Shaping a minibinder to a phage head-tail connector protein

An arginine stands on a loop at one end of our site, offering a positive charge and a long, flat side chain. Beyond it lies a largely hydrophobic stretch of helices, with an aspartate and a tyrosine at the other end. The target is the phage gp6-like head-tail connector protein from Enterobacterales, and the binder has 88 residues. The structures and binding effects, however believable, all come from computation, and none has been measured.

Here is the target: MIPSLEELRAQCRIDVDEGADDVLLTIYAEAARDKAEKYLNLPLFDESVPEDADKGMVINASVKLAIMLAVGHWYENREQAREGQLSEIPMGFYSLLDDYRWGPGT

And here is the starting binder: SKEKEIEKHLSPKEREEYRRELREGEKFVRRAGQIAMKYLMSGEPLKAIPFLKEALERYEATGYVKELDRALLKLFIEAAEEKYARQQ

Co-folded model of the target and the binder:
């Protein structure tokens, strides 16, 4: 999965061999990926867009960075245990994705 | 990890100094990313690119490099270059 767990741990300042929060990091990464797909109006793929897909894109550096920023932000604020945490998007997330949006009005 | 392997050969005082320098490098990378992100949010990737490349050179010159932090700076550079190319 892109980003990798090692990359997500590093983003959150967790030792790369410490897996105690990996389930939480995976939940955050999946949530960030889902939000990116919704904003882009495109499914995201790690390596290639399947030939039978109507639309999609491979995760590029901007998308990867956006996911890492969101995960880092949510992890930093995880102790506040408030509802709607994943609806709080960090600054820059949408700015990184904006150029790659697909559809009318892009 | 590479860091743990290096620490095996250090005295307790040297380990504290090594860890401190690694933390200072992590802070440097984070600040560089924040500054670059402001350029990217302003639609100015051409300003982000030279800043990030200088930041990467300075980080590497410290000698206290975590590979994933180096990779993060490179990721910022790639993202900025992608946005610049798209604006062409």
């Amino acid at each position: 999965m892109i980003p990798s767990l090692e990359e997500l741990r590093a983003q959150c300042r967790i030792d790369v061999d410490e897996g105690a929060d990996d389930v939480l990091l995976t939940i955050y990464a999946e949530a960030a990926r889902d939000k990116a797909e919704k904003y882009l109006n495109l499914p995201l793929f790690d390596e290639s867009v399947p030939e039978d897909a109507d639309k999609g894109m491979v995760i590029n550096a901007s998308v990867k960075l956006a996911i890492m920023l969101a995960v880092g932000h949510w992890y930093e604020n995880r102790e506040q245990a408030r509802e709607g945490q994943l609806s709080e998007i960090p600054m820059g997330f949408y700015s990184l994705l904006d150029d790659y949006r697909w559809g009318p009005g892009t | 990890s590479k860091e743990k392997e290096i620490e095996k050969h250090l005295s307790p005082k040297e380990r504290e100094e090594y860890r401190r320098e690694l933390r200072e490098g992590e802070k440097f990378v984070r600040r560089a990313g924040q500054i670059a992100m402001k350029y990217l949010m302003s639609g100015e990737p051409l300003k982000a690119i030279p800043f990030l490349k200088e930041a990467l050179e300075r980080y590497e010159a410290t000698g206290y490099v975590k590979e994933l932090d180096r990779a993060l700076l490179k990721l910022f550079i790639e993202a900025a270059e992608e946005k610049y190319a798209r604006q062409q």

That arginine is the target's Arg13, and it faces Glu26 and Arg30 on the binder's second helix. Further along that helix, Met37 and Met41 lie over the target's Gly92. The binder's fourth helix runs past the target's Ala61 and Leu65 to Asp99. Each trial makes one or more replacements in the working design, meaning the best so far, and is judged against it.

We begin with E82W, and adding it to the binder should make binding far weaker. Tryptophan rests against the target's Asn60, as glutamate did, but the binder's Ala79 leaves the target's Ser62, and its Lys83 loses a hydrogen bond to the target's Ser95 backbone. The bulky ring may unsettle the helix's fit.

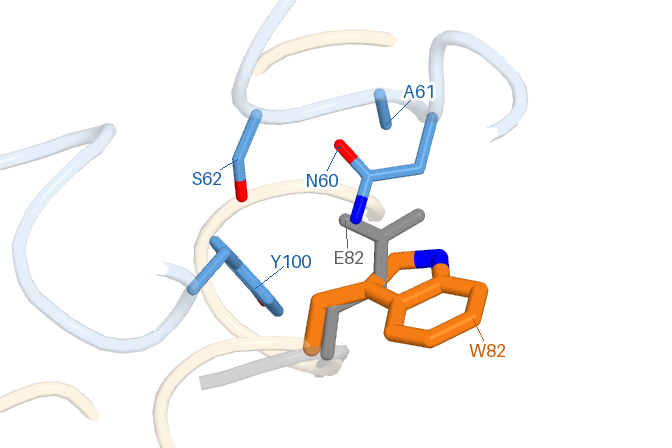
E82W near the target's Asn60, Ala61, Ser62 and Tyr100, with the old side chain gray, the new one orange and target residues blue. Throughout, dashed lines are the polar contacts of just the one model drawn; the text goes by what most predictions agree on, which may be fewer bonds.

One would expect the next variant, S1I/M41W/A79M/E82T, to bind far more weakly. The model cannot place it reliably. The binder's Met41 lay against the target's Met91, Gly92 and Ser95, and its Ala79 against Ala61 and Ser62. Larger side chains could crowd either spot, though we cannot single one out.

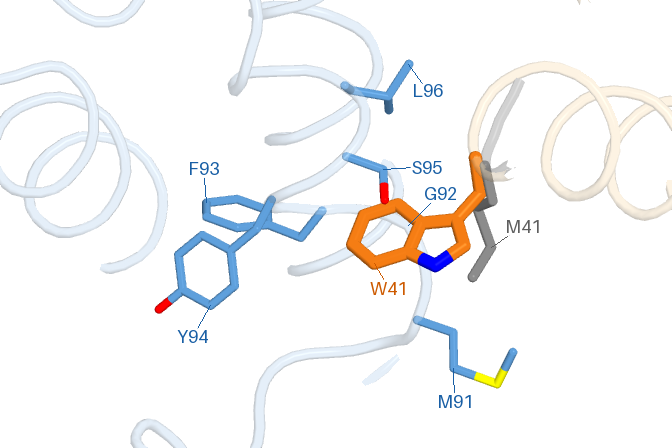
M41W, overlaid on the working design's pose, beside the target's Met91, Gly92 and Ser95.

The predicted affinity conferred by M37I/L75R/E78D/R86K trails that of the working design badly, and no dependable arrangement emerges. The binder's Leu75 sat among the target's Ala61, Lys64 and Leu65. Arginine there would bring a positive charge to a greasy patch beside a lysine, a plausible culprit among the four.

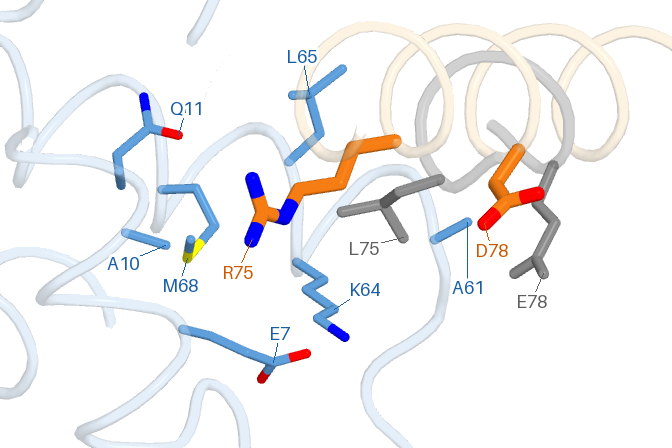
L75R and E78D with the target's Ala61, Lys64, Leu65 and Met68.

The E26A/L40P/F76M/R86Q variant, modelled with the target, is seemingly a much weaker binder. Met76 and Gln86 preserve their predecessors' contacts, but Ala26 gives up the salt bridge to the target's Arg13, and Pro40 loses a light touch on the target's Leu96. Proline may also distort the second helix.

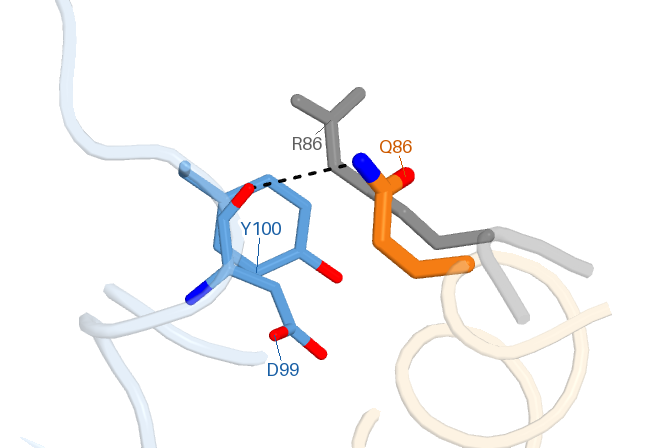
R86Q beside the target's Asp99 and Tyr100.

Adding M41K/L68Q/A79E/R86N should weaken binding greatly. Its placement is uncertain, so we reason from the old contacts. The binder's Met41 and Ala79 met largely uncharged surface, where new charges would probably be costly, while its Leu68 lay against the target's Glu6, Ala10 and Val16.

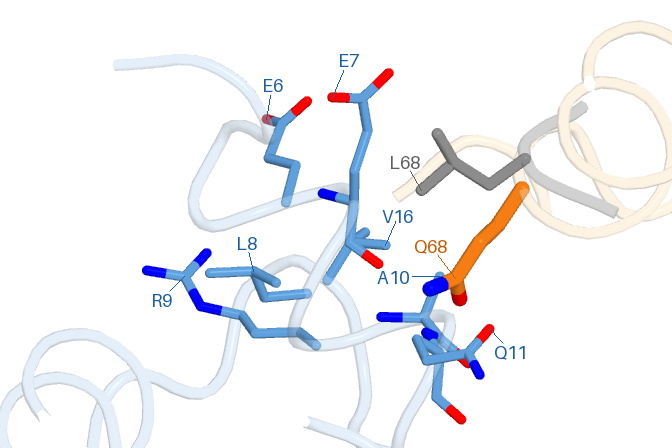
L68Q, overlaid on the working design's pose, near the target's Glu6, Ala10 and Val16.

With M37P, one would expect far weaker binding, and again the complex is poorly defined. Methionine covered the target's Gly92 and Leu96. Proline lacks both that reach and the backbone hydrogen a helix needs, so packing and fold may suffer together.

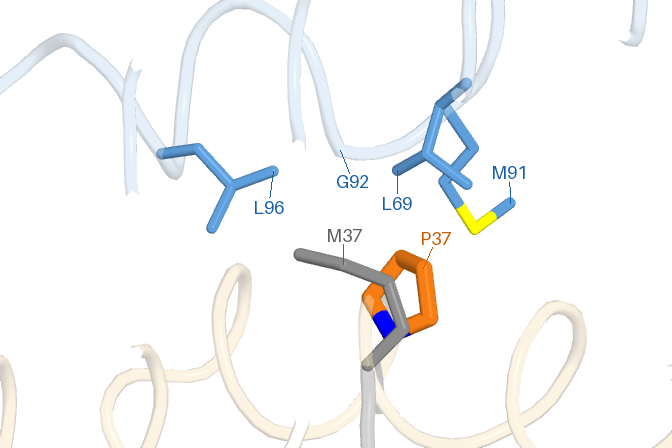
M37P with the target's Leu69, Met91, Gly92 and Leu96.

The computed affinity conferred by S11T roughly equals that of the working design. Neither residue makes lasting contact with the target from this binder loop, so the extra methyl presumably goes unnoticed. We keep serine.

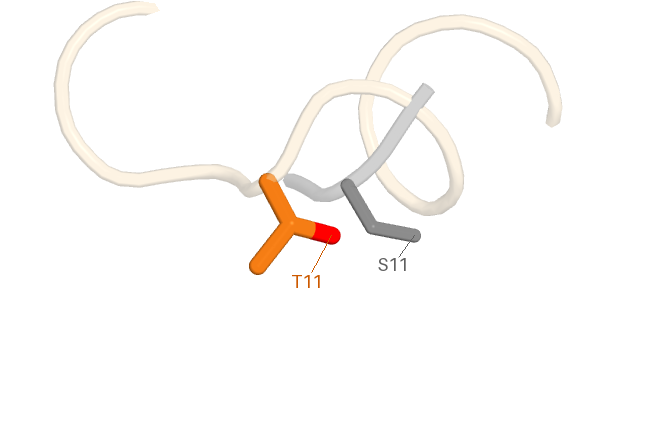
S11T, with no target residue near enough to draw.

The A79V variant, modelled in the complex, is seemingly a stronger binder. Alanine met the target's Ala61 and Ser62, whereas valine meets Ala61 and Leu65, suggesting that its methyl groups fill spare hydrophobic space. The binder's Arg86 gains a salt bridge to the target's Asp99, although Met41 and Lys83 lose their contacts with the target's Ser95. A79V enters the working design.

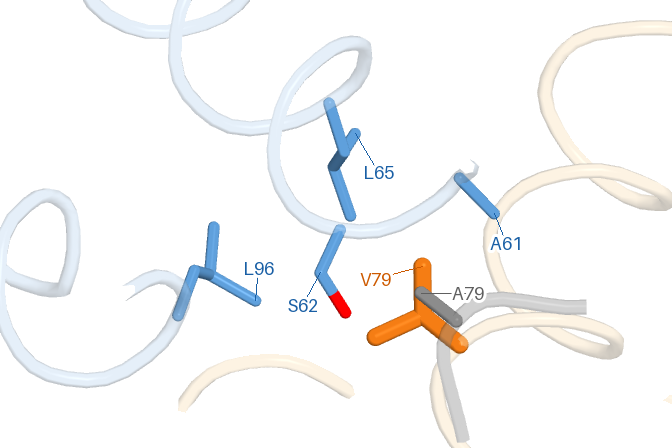
A79V among the target's Ala61, Ser62, Leu65 and Leu96.

Adding R30A/L72I/L75W/E82Q should make binding much weaker, and the model finds no convincing fit. The binder's Leu72 and Glu82 only grazed the target, and Ala30 removes a likely repulsion. Suspicion, without proof, falls on tryptophan, which may be too large for Leu75's place against the target's Ala61, Lys64 and Leu65.

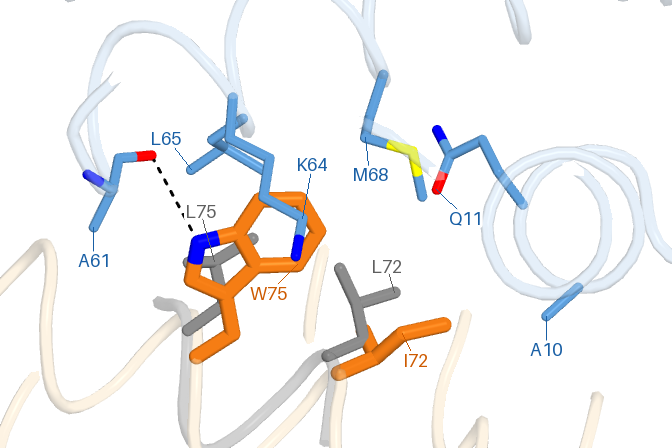
L75W and L72I near the target's Gln11, Ala61, Lys64, Leu65 and Met68.

One would expect the R30F variant to bind about as tightly as the working design. Phenylalanine removes a positive charge from beside the target's Arg13, which sounds helpful, but the ring only brushes that residue. Arg30 stays in the working design.

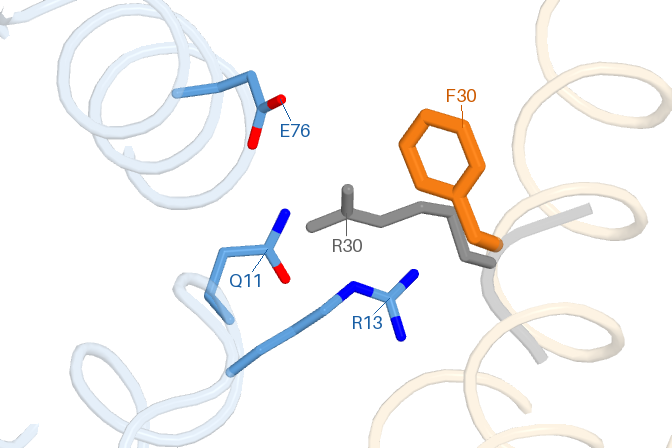
R30F facing the target's Gln11 and Arg13.

The modelled affinity conferred by S1L is about level with the working design's. Serine skimmed the target's Val16 and Asp17, and leucine settles against Val16. A contact at the flexible tip of a chain may be worth little, and we leave it behind.

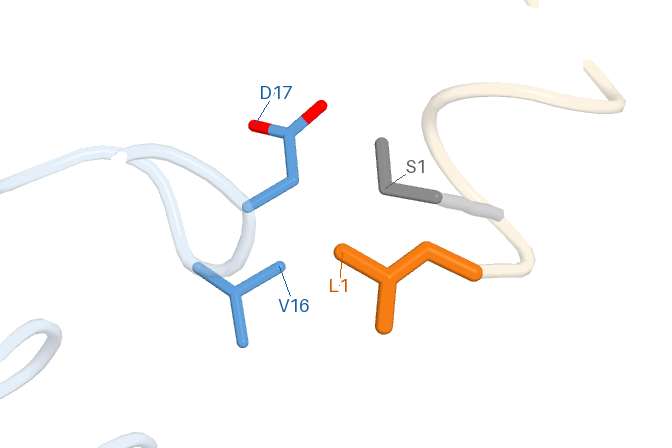
S1L beside the target's Val16 and Asp17.

Modelled with the target, L40N/L72N/L75F/R86K looks a far weaker binder, with no trustworthy position. Two binder leucines at the fringe of the interface turn polar, Leu75 grows into a ring, and Arg86, which held the target's Asp99, is shortened. Any of these could contribute.

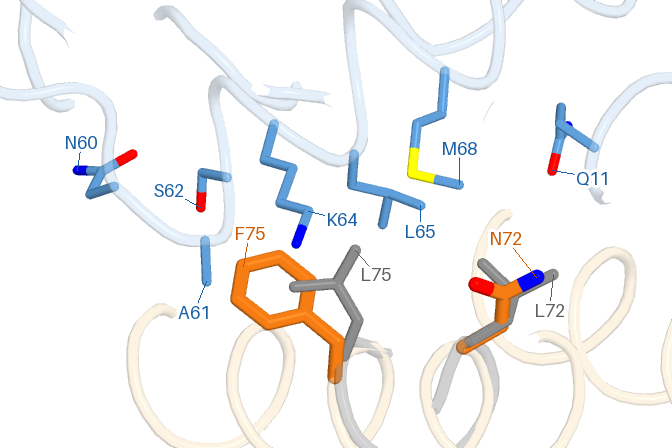
L75F and L72N, overlaid on the working design's pose, with the target's Gln11, Ala61, Lys64 and Leu65.

Adding F76A/V79A/E82D/R86K should loosen binding greatly. The binder's Phe76 and Val79 both pressed against the target's Leu65, and the alanines leave it largely uncovered. Asp82 makes only glancing contacts, while Lys86 lacks arginine's hydrogen bond and salt bridge to the target's Asp99. The lost hydrophobic cover probably matters, though it is not tested separately.

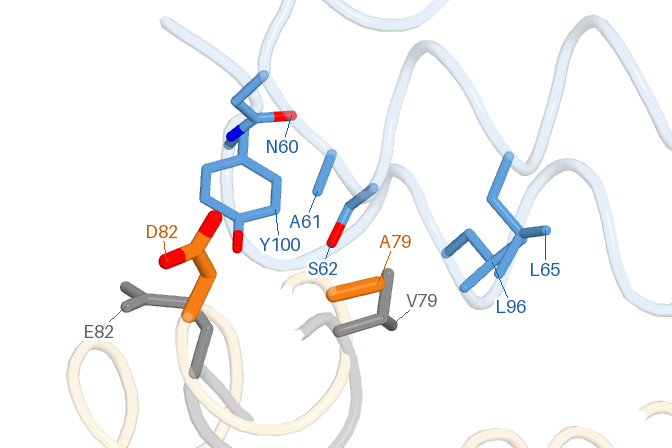
V79A and E82D near the target's Asn60, Ala61, Leu65 and Tyr100.

One would expect R86V to bind about as tightly as the working design. Valine still touches the target's Asp99 but surrenders the polar bonds to it and the contact with Tyr100. There may be compensation, since the binder's Val79 and Glu82 engage the target's Ser62, and Lys83 bonds to the target's Leu96 backbone. We retain Arg86, although it appears dispensable.

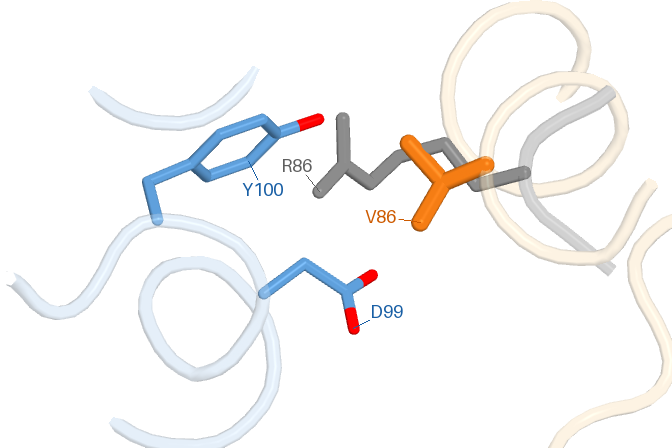
R86V with the target's Asp99 and Tyr100.

The predicted affinity conferred by R30E/L40T/L75Y/F76V falls far short of the working design's, and the docking is unresolved. Glutamate ought to suit the target's Arg13, but both binder residues 75 and 76, which lay against the target's Leu65, change shape. Disrupted packing could outweigh any electrostatic benefit.

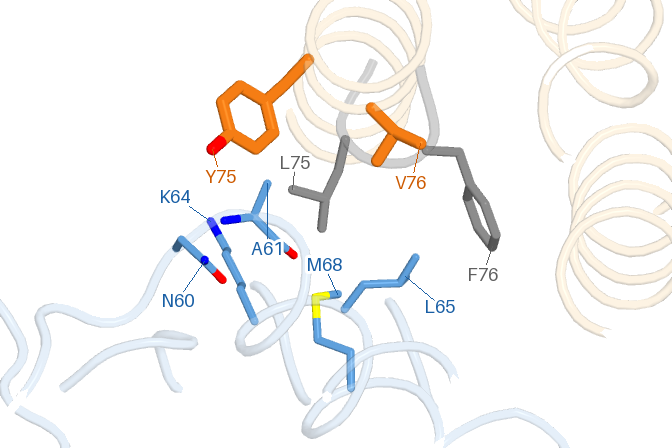
L75Y and F76V, overlaid on the working design's pose, by the target's Ala61, Lys64 and Leu65.

In the modelled complex, L75E is seemingly a much weaker binder. Glutamate forms a salt bridge with the target's Lys64 and still touches Ala61, but abandons Leu65, and the binder's Arg86 slips off the target's Tyr100. Here the replacement stands alone, and an ion pair apparently cannot repay the loss of leucine's hydrophobic fit.

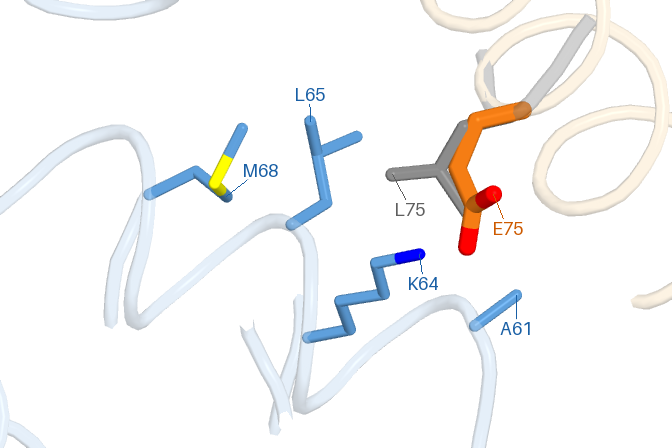
L75E among the target's Ala61, Lys64, Leu65 and Met68.

Adding K27D/R30F/Q34D/L68S should make binding tighter. Where the binder's Lys27 and Arg30 brought positive charge near the target's Arg13, Asp27 now forms a salt bridge and Phe30 lies against Arg13 and Gln11. The binder's Glu26 renews its pairing with Arg13, Ser1 bonds to the target's Asp17, and Val79 reaches the target's Ser62. Asp34 makes no sustained contact, and Ser68 sheds most of leucine's packing. R30F alone changed little, so the gain seems to need at least one of its companions. All four enter the working design.

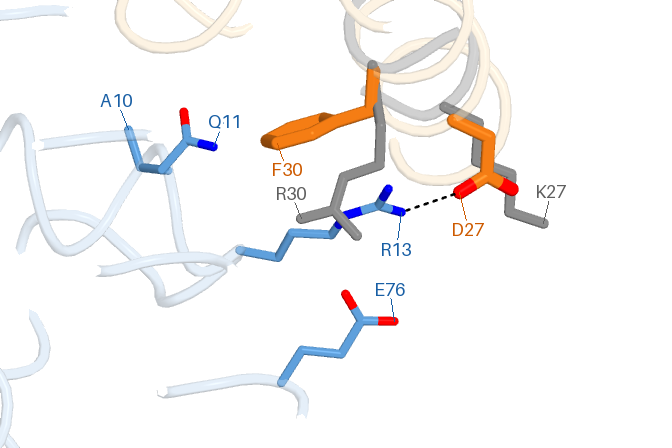
R30F and K27D around the target's Gln11 and Arg13.

One would expect K4L/F30T/K83Y/R86Y to bind far more weakly. Leu4 drops the salt bridge to the target's Asp17, and the tyrosines touch the target's Asp99 without pairing with its charge. Thr30 hydrogen-bonds to the target's Arg13, which trades the binder's Glu26 and Asp27 as ionic partners for Asp69 and comes near the binder's Lys66. Both ends of the interface are disturbed, so the blame may be shared.

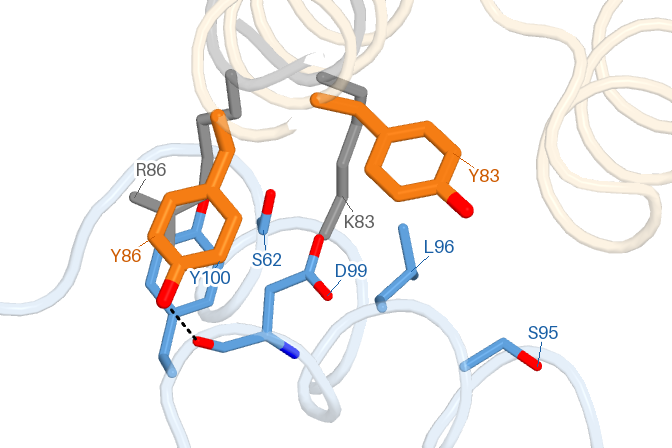
K83Y and R86Y near the target's Leu96, Asp99 and Tyr100.

The computed affinity conferred by F30W/M41N/S68Q/L72T lags far behind that of the working design. Trp30 keeps phenylalanine's contacts, and Gln68 rests on the target's Ala10 and Val16. Asn41, however, exchanges packing against the target's Met91 and Gly92 for a hydrogen bond to Ser95, and Thr72 loses faint contacts with the target's Gln11 and Met68. Reduced hydrophobic cover is a reasonable, if unproven, explanation.

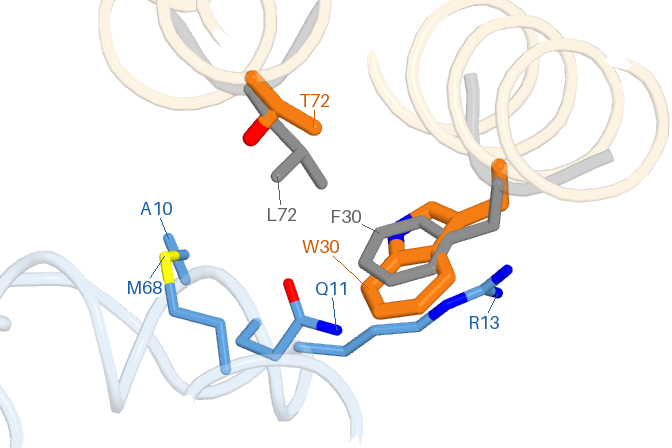
F30W and L72T with the target's Ala10, Gln11, Arg13 and Met68.

The best design overall therefore carries K27D/R30F/Q34D/L68S/A79V. It is predicted to bind far better than the starting binder, through a confidently modelled interface.

Its sequence is: SKEKEIEKHLSPKEREEYRRELREGEDFVFRAGDIAMKYLMSGEPLKAIPFLKEALERYEATGYVKESDRALLKLFIEVAEEKYARQQ

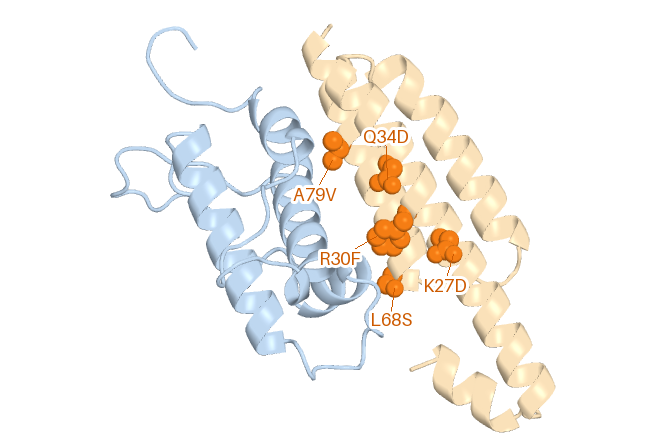
The whole final complex, with the target pale blue, the binder pale orange and side chains that differ from the start as orange spheres.

So what does this target want? The predictions favor a close-fitting hydrophobic center. The binder's Leu75, Phe76 and Val79 cover the target's Leu65, with leucine preferred to glutamate at 75 and valine to alanine at 79. The binder's Met37 and Met41 lay flexible, nonpolar side chains over the target's Gly92 and its neighbors.

Around that center, they favor complementary charge. The target's Arg13 is met by acids at binder positions 26 and 27 and an aromatic ring at 30, a combination supported only as part of a group of replacements. The binder's Lys4 and Lys83 pair with the target's Asp17 and Asp99, while positions 1, 11 and 86 each tolerate the single replacement tried.

They disfavor proline in the second helix, tryptophan at 82 and a charge at 75. Large rings at 75 and polar residues at 41 also look risky, though these appear only alongside other replacements. Above all, the predictions favor keeping the hydrophobic fit intact, even when giving it up would buy a new salt bridge.